# Fitting a nanobody to an acyl-CoA thioesterase

An exposed strand edge offers backbone hydrogen bonds, while aromatic side chains call for a nonpolar partner of matching shape. This site on an acyl-CoA thioesterase from Hyphomicrobiales sets the two side by side, and a nanobody must accommodate both at once. All structures and changes in binding here are computed, not measured.

Target sequence: MTRPTFTVTRKIRFGHVDPAGIVYYPHYFDMFNGVVEDFFDDCVGASFQAMRSEFGVVTPLRNIEADFIAPCRIGDKLDLALTLVKVGRTSLRILIDGTVNGSPRLAAKLAIVFVSAGDGRAVEPPPSVQARLKELAAD

Starting nanobody: QVQLQESGGGLVQAGGSLRLSCAASGSLSSIDFVGWYRQAPGKQRELVAVISGVATMYADSVKGRFTISRDNAKNTVYLQMDSLRPEDTAVYYCNAVRLSDLSVQYWGQGTQVTVSS

Co-folded model of the target and the binder:
Amino acid sequence: MTRPTFTVTRKIRFGHVDPAGIVYYPHYFDMFNGVVEDFFDDCVGASFQAMRSEFGVVTPLRNIEADFIAPCRIGDKLDLALTLVKVGRTSLRILIDGTVNGSPRLAAKLAIVFVSAGDGRAVEPPPSVQARLKELAAD
Amino acid sequence: QVQLQESGGGLVQAGGSLRLSCAASGSLSSIDFVGWYRQAPGKQRELVAVISGVATMYADSVKGRFTISRDNAKNTVYLQMDSLRPEDTAVYYCNAVRLSDLSVQYWGQGTQVTVSS
């Protein structure tokens, strides 16, 4: 059993749902981006802004593959659990699992690449960030 | 604006295949996601599959059987439906979404898929 590396909760609000009260799917992708950003801010300790401004490194998504298991509804508290699957030299593979009161709602596999903001080539993340990511993935 | 036209529906035996097309008139350059929904009689419309430049999403009930793809040259999104089951019977709708303004959504008129046992 793999424990999640990082967990956040998102409350489902009016702005997230269609007229039937069910989450409209583009909002899930916005939530995935937000979870990754929060992970870097709060768990890794290196915001996207700091990596770009101090090191010229950005973290585009290369790929997302997601499963929609069951709808989320207005008022739900969606727990989004992030697991580092692999820390590559210039990349990350991440899982995000979404549950409401322990019931599965979605699962996503994300591939992230570190690239130079200047020329778009794949680069290693800053050494302190790489070390932290490897530490988090070993737990 | 963008207008969507679905095609490829029809009657098929269980275990068979169909390929739905969602052809767009107008520019897809400002569109972030294209999705397929379906609605069976007496049921709420449900999400089936989604595609964007970097993402795919599938409903758990169709994963492994359905494949969404995009042909930018033809301004068309496809839903390949294999191993069809009677419970896949529904009207299938495509939609197109711009993340900058989710109040603007484009929908097709739907195409009927009927899977006989």

Numbering is sequential along each chain, not by an antibody scheme.

In the starting model, the binder's CDR2 and Asp60 pair with the target backbone at Ile64, Ala66 and Phe68. Binder Phe33, Tyr37, Leu47 and Val50 gather around target Tyr25, while CDR3 reaches target Tyr24 through His27. Each mutant is made from the running best and compared with it, and its mutations are dropped unless it scores above that design.

## p.Tyr58Arg

With p.Tyr58Arg in CDR2, the nanobody is predicted to bind more tightly. Tyrosine makes backbone hydrogen bonds with target Ala66 and Phe68. Arginine keeps them and adds a salt bridge to target Asp67, the likely source of the gain. Because strand pairing uses the main chain, the side chain is free to match a nearby charge. This mutant becomes the running best.

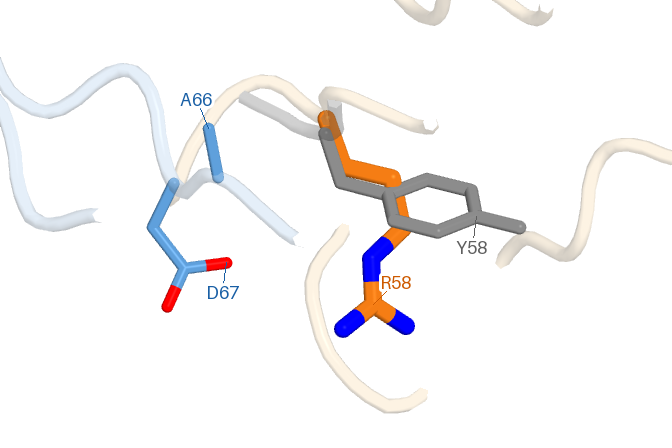
The p.Tyr58Arg site, with the old side chain in gray, the new one in orange, and target Ala66 and Asp67 in blue. Here and below, any dashes link polar atoms that lie close in one sampled model; the description keeps to bonds found in a majority of the models.

## p.Leu99Phe and p.Ser103Asp

Predicted binding is reduced by the CDR3 pair p.Leu99Phe and p.Ser103Asp. Binder Leu99 only grazes target Pro26, whereas phenylalanine lies against target Asp30, perhaps a poor partner for a nonpolar ring. Binder position 103 has no lasting contact before or after. Either mutation could be responsible.

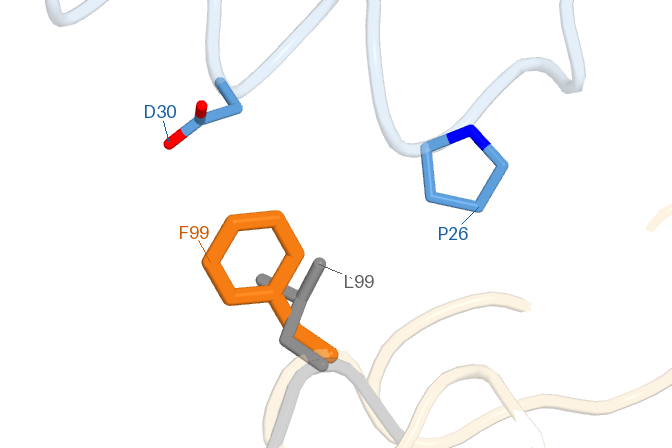
The p.Leu99Phe site with target Pro26 and Asp30.

## p.Phe33Val and p.Val97Phe

The mutant combining p.Phe33Val and p.Val97Phe scores far below the running best. Beforehand, Phe33 in CDR1 rests against target Tyr25, Pro26 and Phe29, and Val97 in CDR3 meets target Tyr24. The mutant cannot be placed reliably, so its contacts are unknown. Removing one ring may leave a hollow, and adding another may cause crowding.

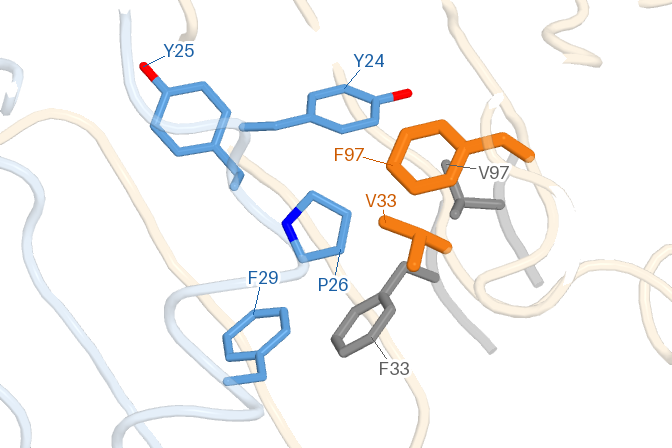
Mutations p.Phe33Val and p.Val97Phe with target Tyr24, Tyr25, Pro26 and Phe29.

## p.Val50Phe and p.Ala55Ser

Predicted affinity decreases sharply with p.Val50Phe and p.Ala55Ser in CDR2. Binder Val50 had touched target Tyr25, and binder Ala55 had sat against target Phe29 and Ile64. No dependable complex emerges afterward. A bulky ring in a snug space or a hydroxyl among nonpolar groups could each account for this.

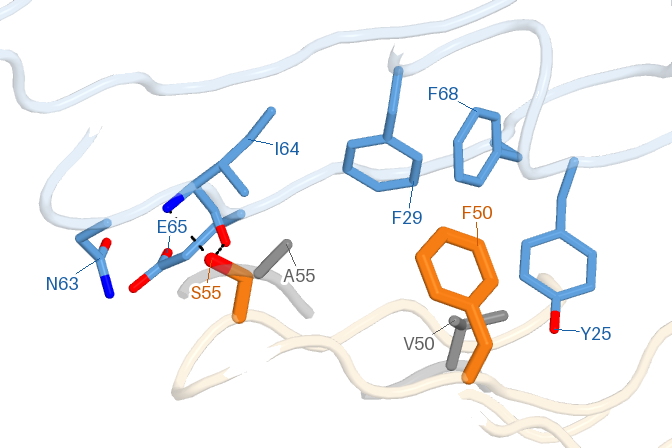
Mutations p.Val50Phe and p.Ala55Ser with target residues including Tyr25, Phe29 and Ile64.

## p.Ala55Ile

The p.Ala55Ile mutant is predicted to bind more weakly. Isoleucine meets target Phe29 and Ile64, just as alanine does. Elsewhere, binder Leu47 and Val54 gain contact with target Phe68 and Asn63, respectively, while binder Met57 loses target Tyr28. The branched side chain may be nudging its neighbors without finding any new partner itself.

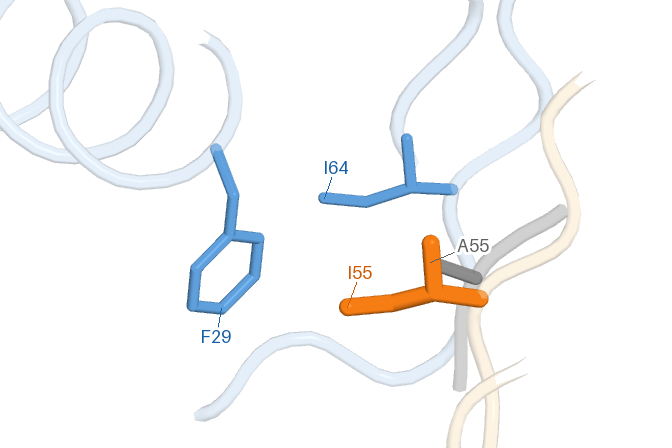
The p.Ala55Ile site with target Phe29 and Ile64.

## p.Met57Leu and p.Asn95Gly

Together, p.Met57Leu and p.Asn95Gly greatly reduce predicted binding. In the running best, Met57 in CDR2 spans target Tyr28, Phe29, Ala66 and Phe68, and Asn95 in CDR3 hydrogen-bonds to target Tyr25. The mutant's placement is uncertain. Glycine has no side chain to make that bond, and leucine is less pliable than methionine, but their effects cannot be separated here.

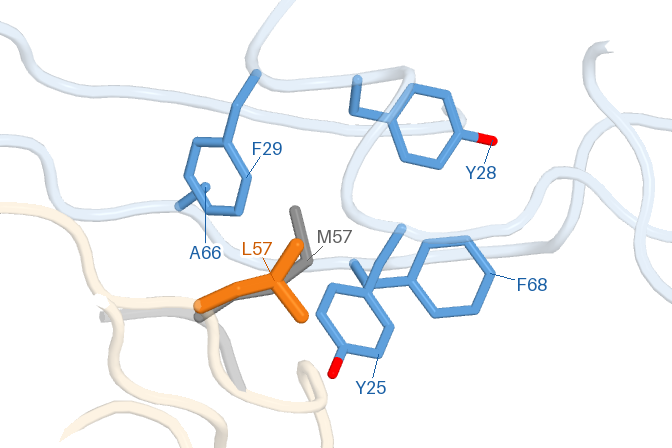
The p.Met57Leu site with target Tyr25, Tyr28, Phe29, Ala66 and Phe68.

## p.Phe33Met

With p.Phe33Met, predicted affinity decreases. Methionine still reaches target Tyr25, Pro26 and Phe29, and binder Val50 and Val54 even gain contact with target Phe29 and Asn63, respectively. The contacts alone do not explain the loss. A flat, rigid ring plausibly fits these aromatic and proline rings better than a flexible chain.

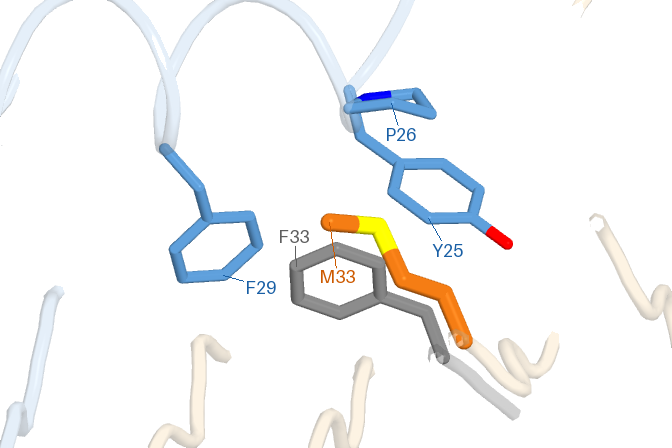
The p.Phe33Met site with target Tyr25, Pro26 and Phe29.

## p.Val54Leu

The CDR2 mutant p.Val54Leu scores below the running best. Valine leans on target Arg62 while its backbone hydrogen-bonds to target Asn63 and Ile64. Leucine retains only the bond to Ile64. Valine branches close to the main chain and favors extended strands, so the longer leucine may sit less well at this end of the pairing.

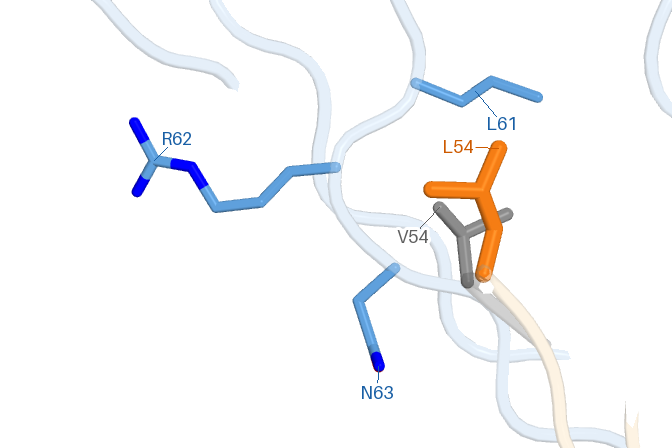
The p.Val54Leu site with target Leu61, Arg62 and Asn63.

## p.Phe33Val

Carrying p.Phe33Val alone, the nanobody is predicted to bind far more weakly. The ring that covered target Tyr25, Pro26 and Phe29 is gone, and no reliable arrangement is found. This mutation is therefore enough for a large loss without p.Val97Phe. The order at binder position 33, phenylalanine above methionine above valine, suggests that both reach and shape matter.

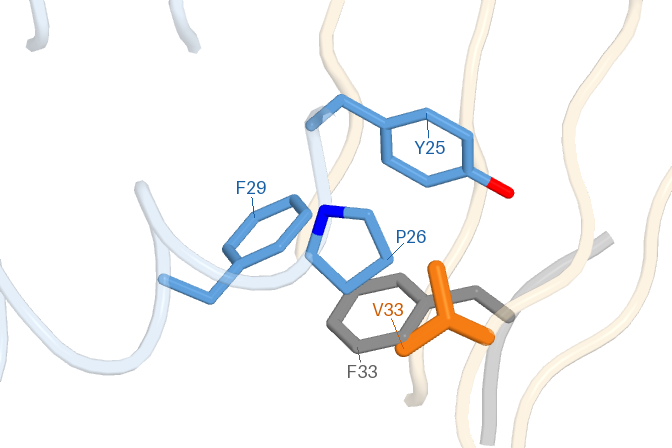
The p.Phe33Val site with target Tyr25, Pro26 and Phe29.

## p.Gly35Asn

Predicted binding is greatly reduced by p.Gly35Asn in CDR1. Glycine only brushes target Tyr25, and the asparagine mutant yields no trustworthy model of the complex. Having no side chain may be what leaves room for the target's ring. A position with little contact is not necessarily free to change.

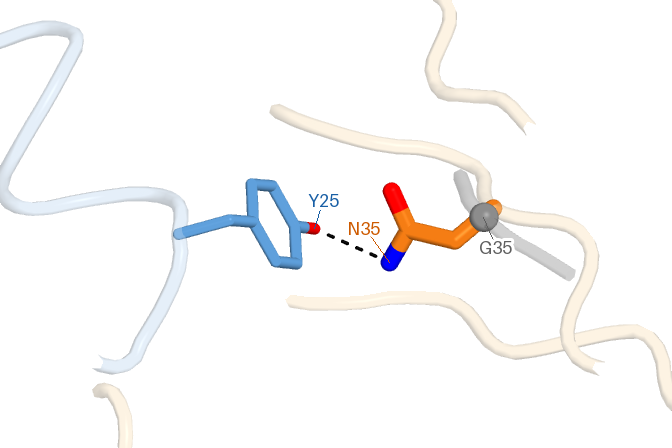
The p.Gly35Asn site with target Tyr25.

## p.Val50Ile and p.Thr56Tyr

Combining p.Val50Ile and p.Thr56Tyr decreases predicted affinity. Binder position 50 still touches target Tyr25, and position 56 keeps its backbone bonds to target Ile64 and Ala66. Binder Leu47 gains target Phe68, but binder Ala55 loses target Ile64 and binder Met57 loses target Tyr28. Added bulk at either position may shift how CDR2 sits.

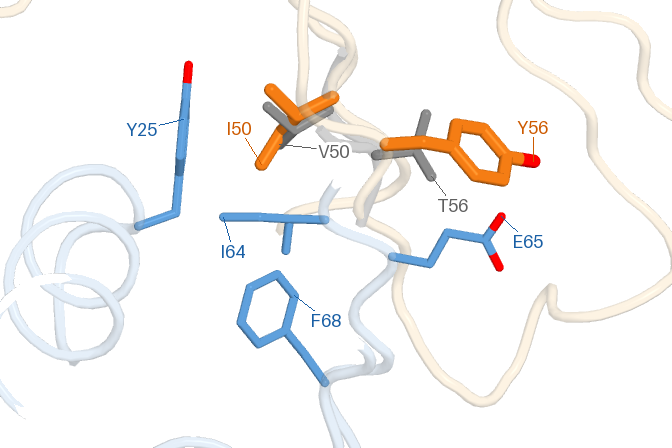
Mutations p.Val50Ile and p.Thr56Tyr with target Tyr25, Ile64, Glu65 and Phe68.

## p.Val54Asn and p.Thr56Arg

Combining p.Val54Asn and p.Thr56Arg increases predicted affinity. Both positions keep their backbone bonds. Where valine rested against target Arg62, asparagine hydrogen-bonds to that residue's backbone. Binder Arg56 gains no direct contact, although its charge may suit a target strand bearing Glu65 and Asp67. Neither mutation can take sole credit, and both join the running best.

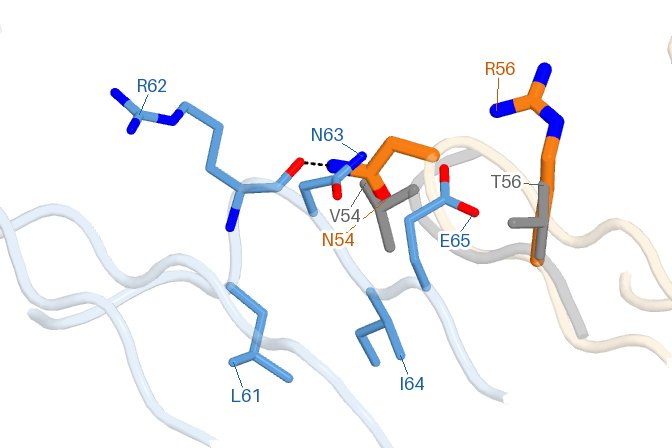
Mutations p.Val54Asn and p.Thr56Arg with target Leu61 through Glu65.

## p.Arg56Ser and p.Met57Leu

The mutant with p.Arg56Ser and p.Met57Leu is predicted to bind more weakly. Serine preserves the backbone pairing but removes a positive charge. Leucine keeps target Phe29, Ala66 and Phe68 but misses Tyr28. Binder Phe33 also loses target Pro26, binder Leu102 loses a backbone bond to target Tyr24, and binder Asn54 switches from target Arg62 to Leu61. Lost charge, looser packing or both could contribute.

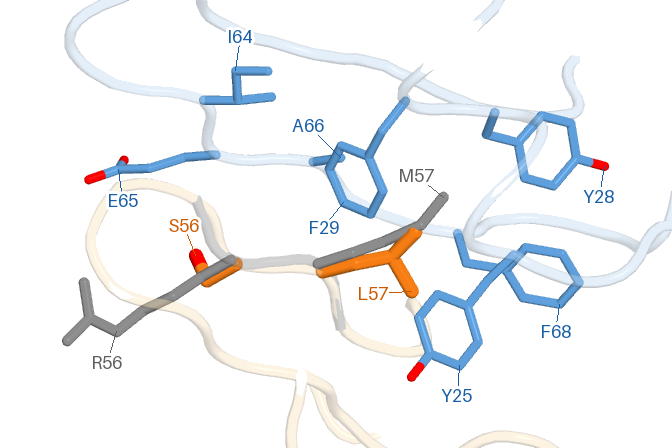
Mutations p.Arg56Ser and p.Met57Leu with target residues including Tyr28, Phe29, Glu65 and Phe68.

## p.Val34Phe and p.Val97Ala

Predicted binding is improved by p.Val34Phe and p.Val97Ala. Position 34 in CDR1 hardly reaches target Tyr25 with either side chain, while binder position 97 trades target Tyr24 for Pro26. Binder Asn95 gains a hydrogen bond to target Tyr24, binder Leu47 meets target Phe68, and binder Asn54 moves its bond from the backbone of target Arg62 to that of Leu61. Binder Met57 and Leu102 lose their respective links to target Tyr28 and Tyr24.

The interface may be settling into a closer fit, though which mutation drives this is unknown. Both are carried forward.

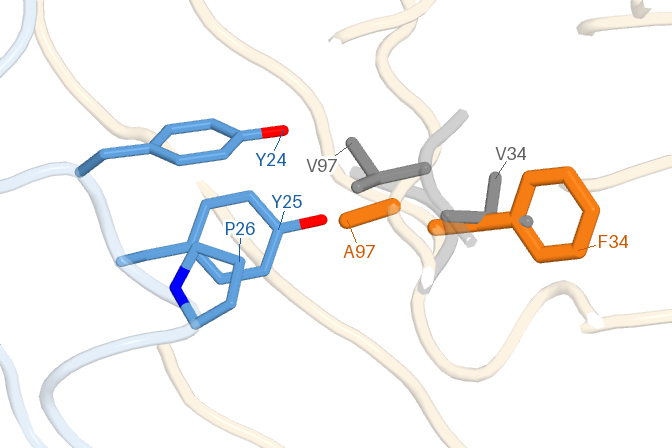
Mutations p.Val34Phe and p.Val97Ala with target Tyr24, Tyr25 and Pro26.

## p.Met57His and p.Ala59Tyr

With p.Met57His and p.Ala59Tyr, the nanobody scores far below the running best. Binder Met57 had nestled among target Phe29, Phe32, Ala66 and Phe68, with binder Ala59 just skimming that last ring. The mutant has no credible modelled position. Histidine may be too polar for this pocket, or tyrosine too large for its rim.

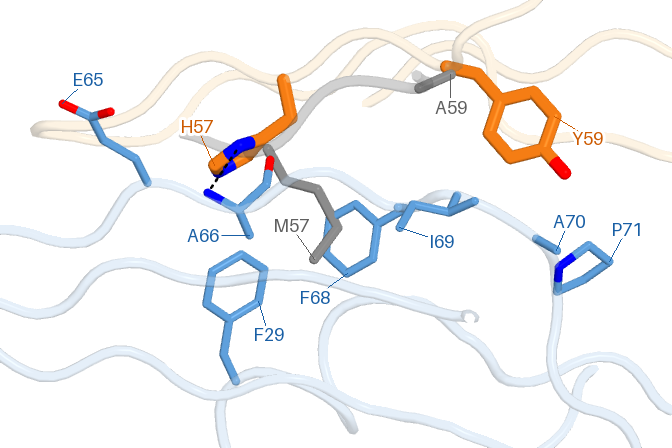
Mutations p.Met57His and p.Ala59Tyr with target residues including Phe29, Ala66, Phe68 and Ile69.

## p.Val104Gln and p.Gln105Ile

Predicted binding is essentially unchanged by p.Val104Gln and p.Gln105Ile in CDR3. Binder position 104 makes no persistent contact either way, and isoleucine touches target Tyr24 as Gln105 did. Binder Met57 regains target Tyr28, binder Ala96 adds a backbone bond to target Tyr24, and binder Ala97 moves from target Pro26 to Tyr24. These shifts bring no clear benefit, and the running best stays.

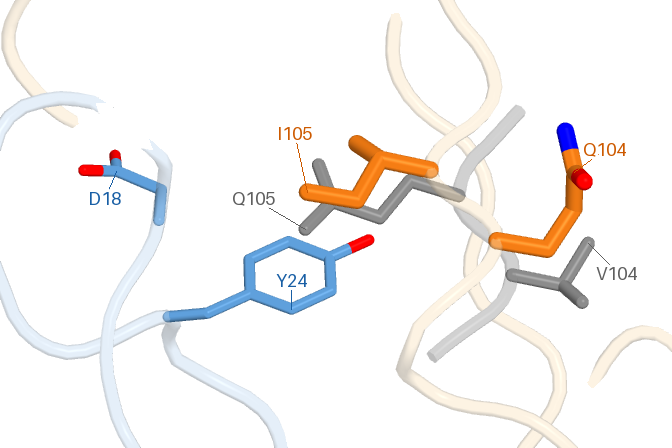
Mutations p.Val104Gln and p.Gln105Ile with target Asp18 and Tyr24.

## p.Asn54Pro and p.Ala55Leu

Predicted affinity decreases steeply with p.Asn54Pro and p.Ala55Leu. Proline makes backbone bonds to target Asn63 and Ile64 but lacks asparagine's bond to target Leu61. Leucine keeps target Ile64 and loses Phe29. Binder Val50 and Met57 also lose target Phe29, and binder Ala97 loses target Pro26. A stiffer backbone, a larger side chain or both may pry CDR2 away from the target helix.

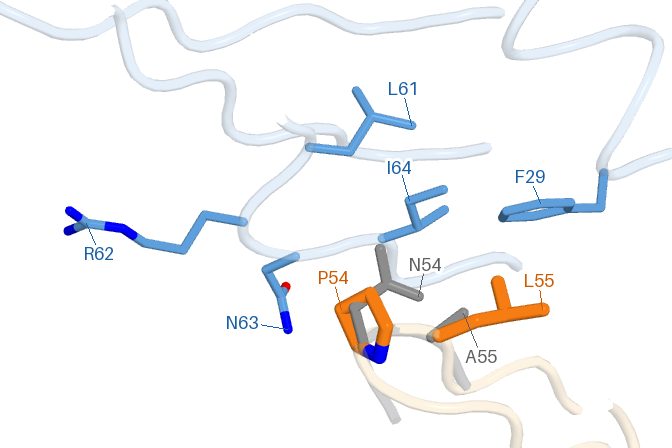
Mutations p.Asn54Pro and p.Ala55Leu with target Phe29 and Leu61 through Ile64.

## The final design

The overall best carries p.Val34Phe, p.Val54Asn, p.Thr56Arg, p.Tyr58Arg and p.Val97Ala. It is predicted to bind far more tightly than the starting nanobody, and its interface is modelled with confidence.

Final nanobody: QVQLQESGGGLVQAGGSLRLSCAASGSLSSIDFFGWYRQAPGKQRELVAVISGNARMRADSVKGRFTISRDNAKNTVYLQMDSLRPEDTAVYYCNAARLSDLSVQYWGQGTQVTVSS

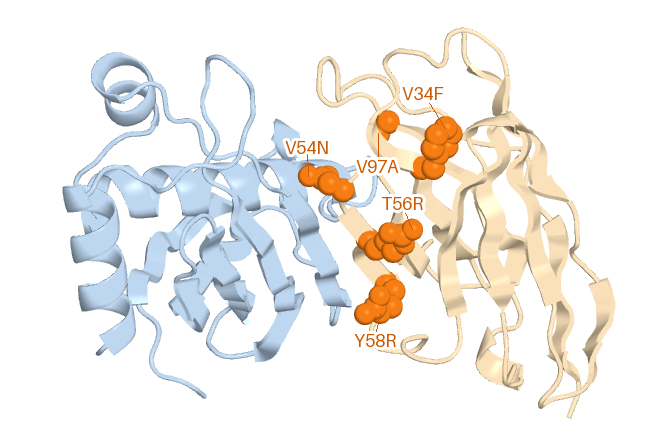
The final complex, with the target in pale blue, the binder in pale orange and side chains that differ from the start as orange spheres.

## What this target wants from a binder

Along the target strand, the predictions favor intact backbone pairing from binder positions 54, 56, 58 and 60, supported by polar and positive side chains. The clearest case is binder Arg58, which in the final model forms salt bridges with target Glu65 and Asp67. Binder Lys63 also pairs with that aspartate. Binder Asn54 and Arg56 are supported only as a pair.

Against the target helix, the predictions favor an aromatic ring at binder position 33, flexible, nonpolar methionine at 57, and compact residues nearby: Gly35, Val50 and Ala55. Binder Tyr37 and Leu47 help enclose target Tyr25, and binder Asn95 hydrogen-bonds to target Tyr24 and Tyr25. Binder Ala97 is favored in combination with Phe34.

Single mutations argue against replacing binder Phe33 with methionine or valine, and against asparagine at 35, leucine at 54 or isoleucine at 55. Paired mutations warn, less conclusively, against enlarging binder Val50, replacing Met57 or Asn95, and placing proline at 54. Overall, the predictions favor preserving the close fit around target Tyr25 and Phe29 while matching the strand's negative charge.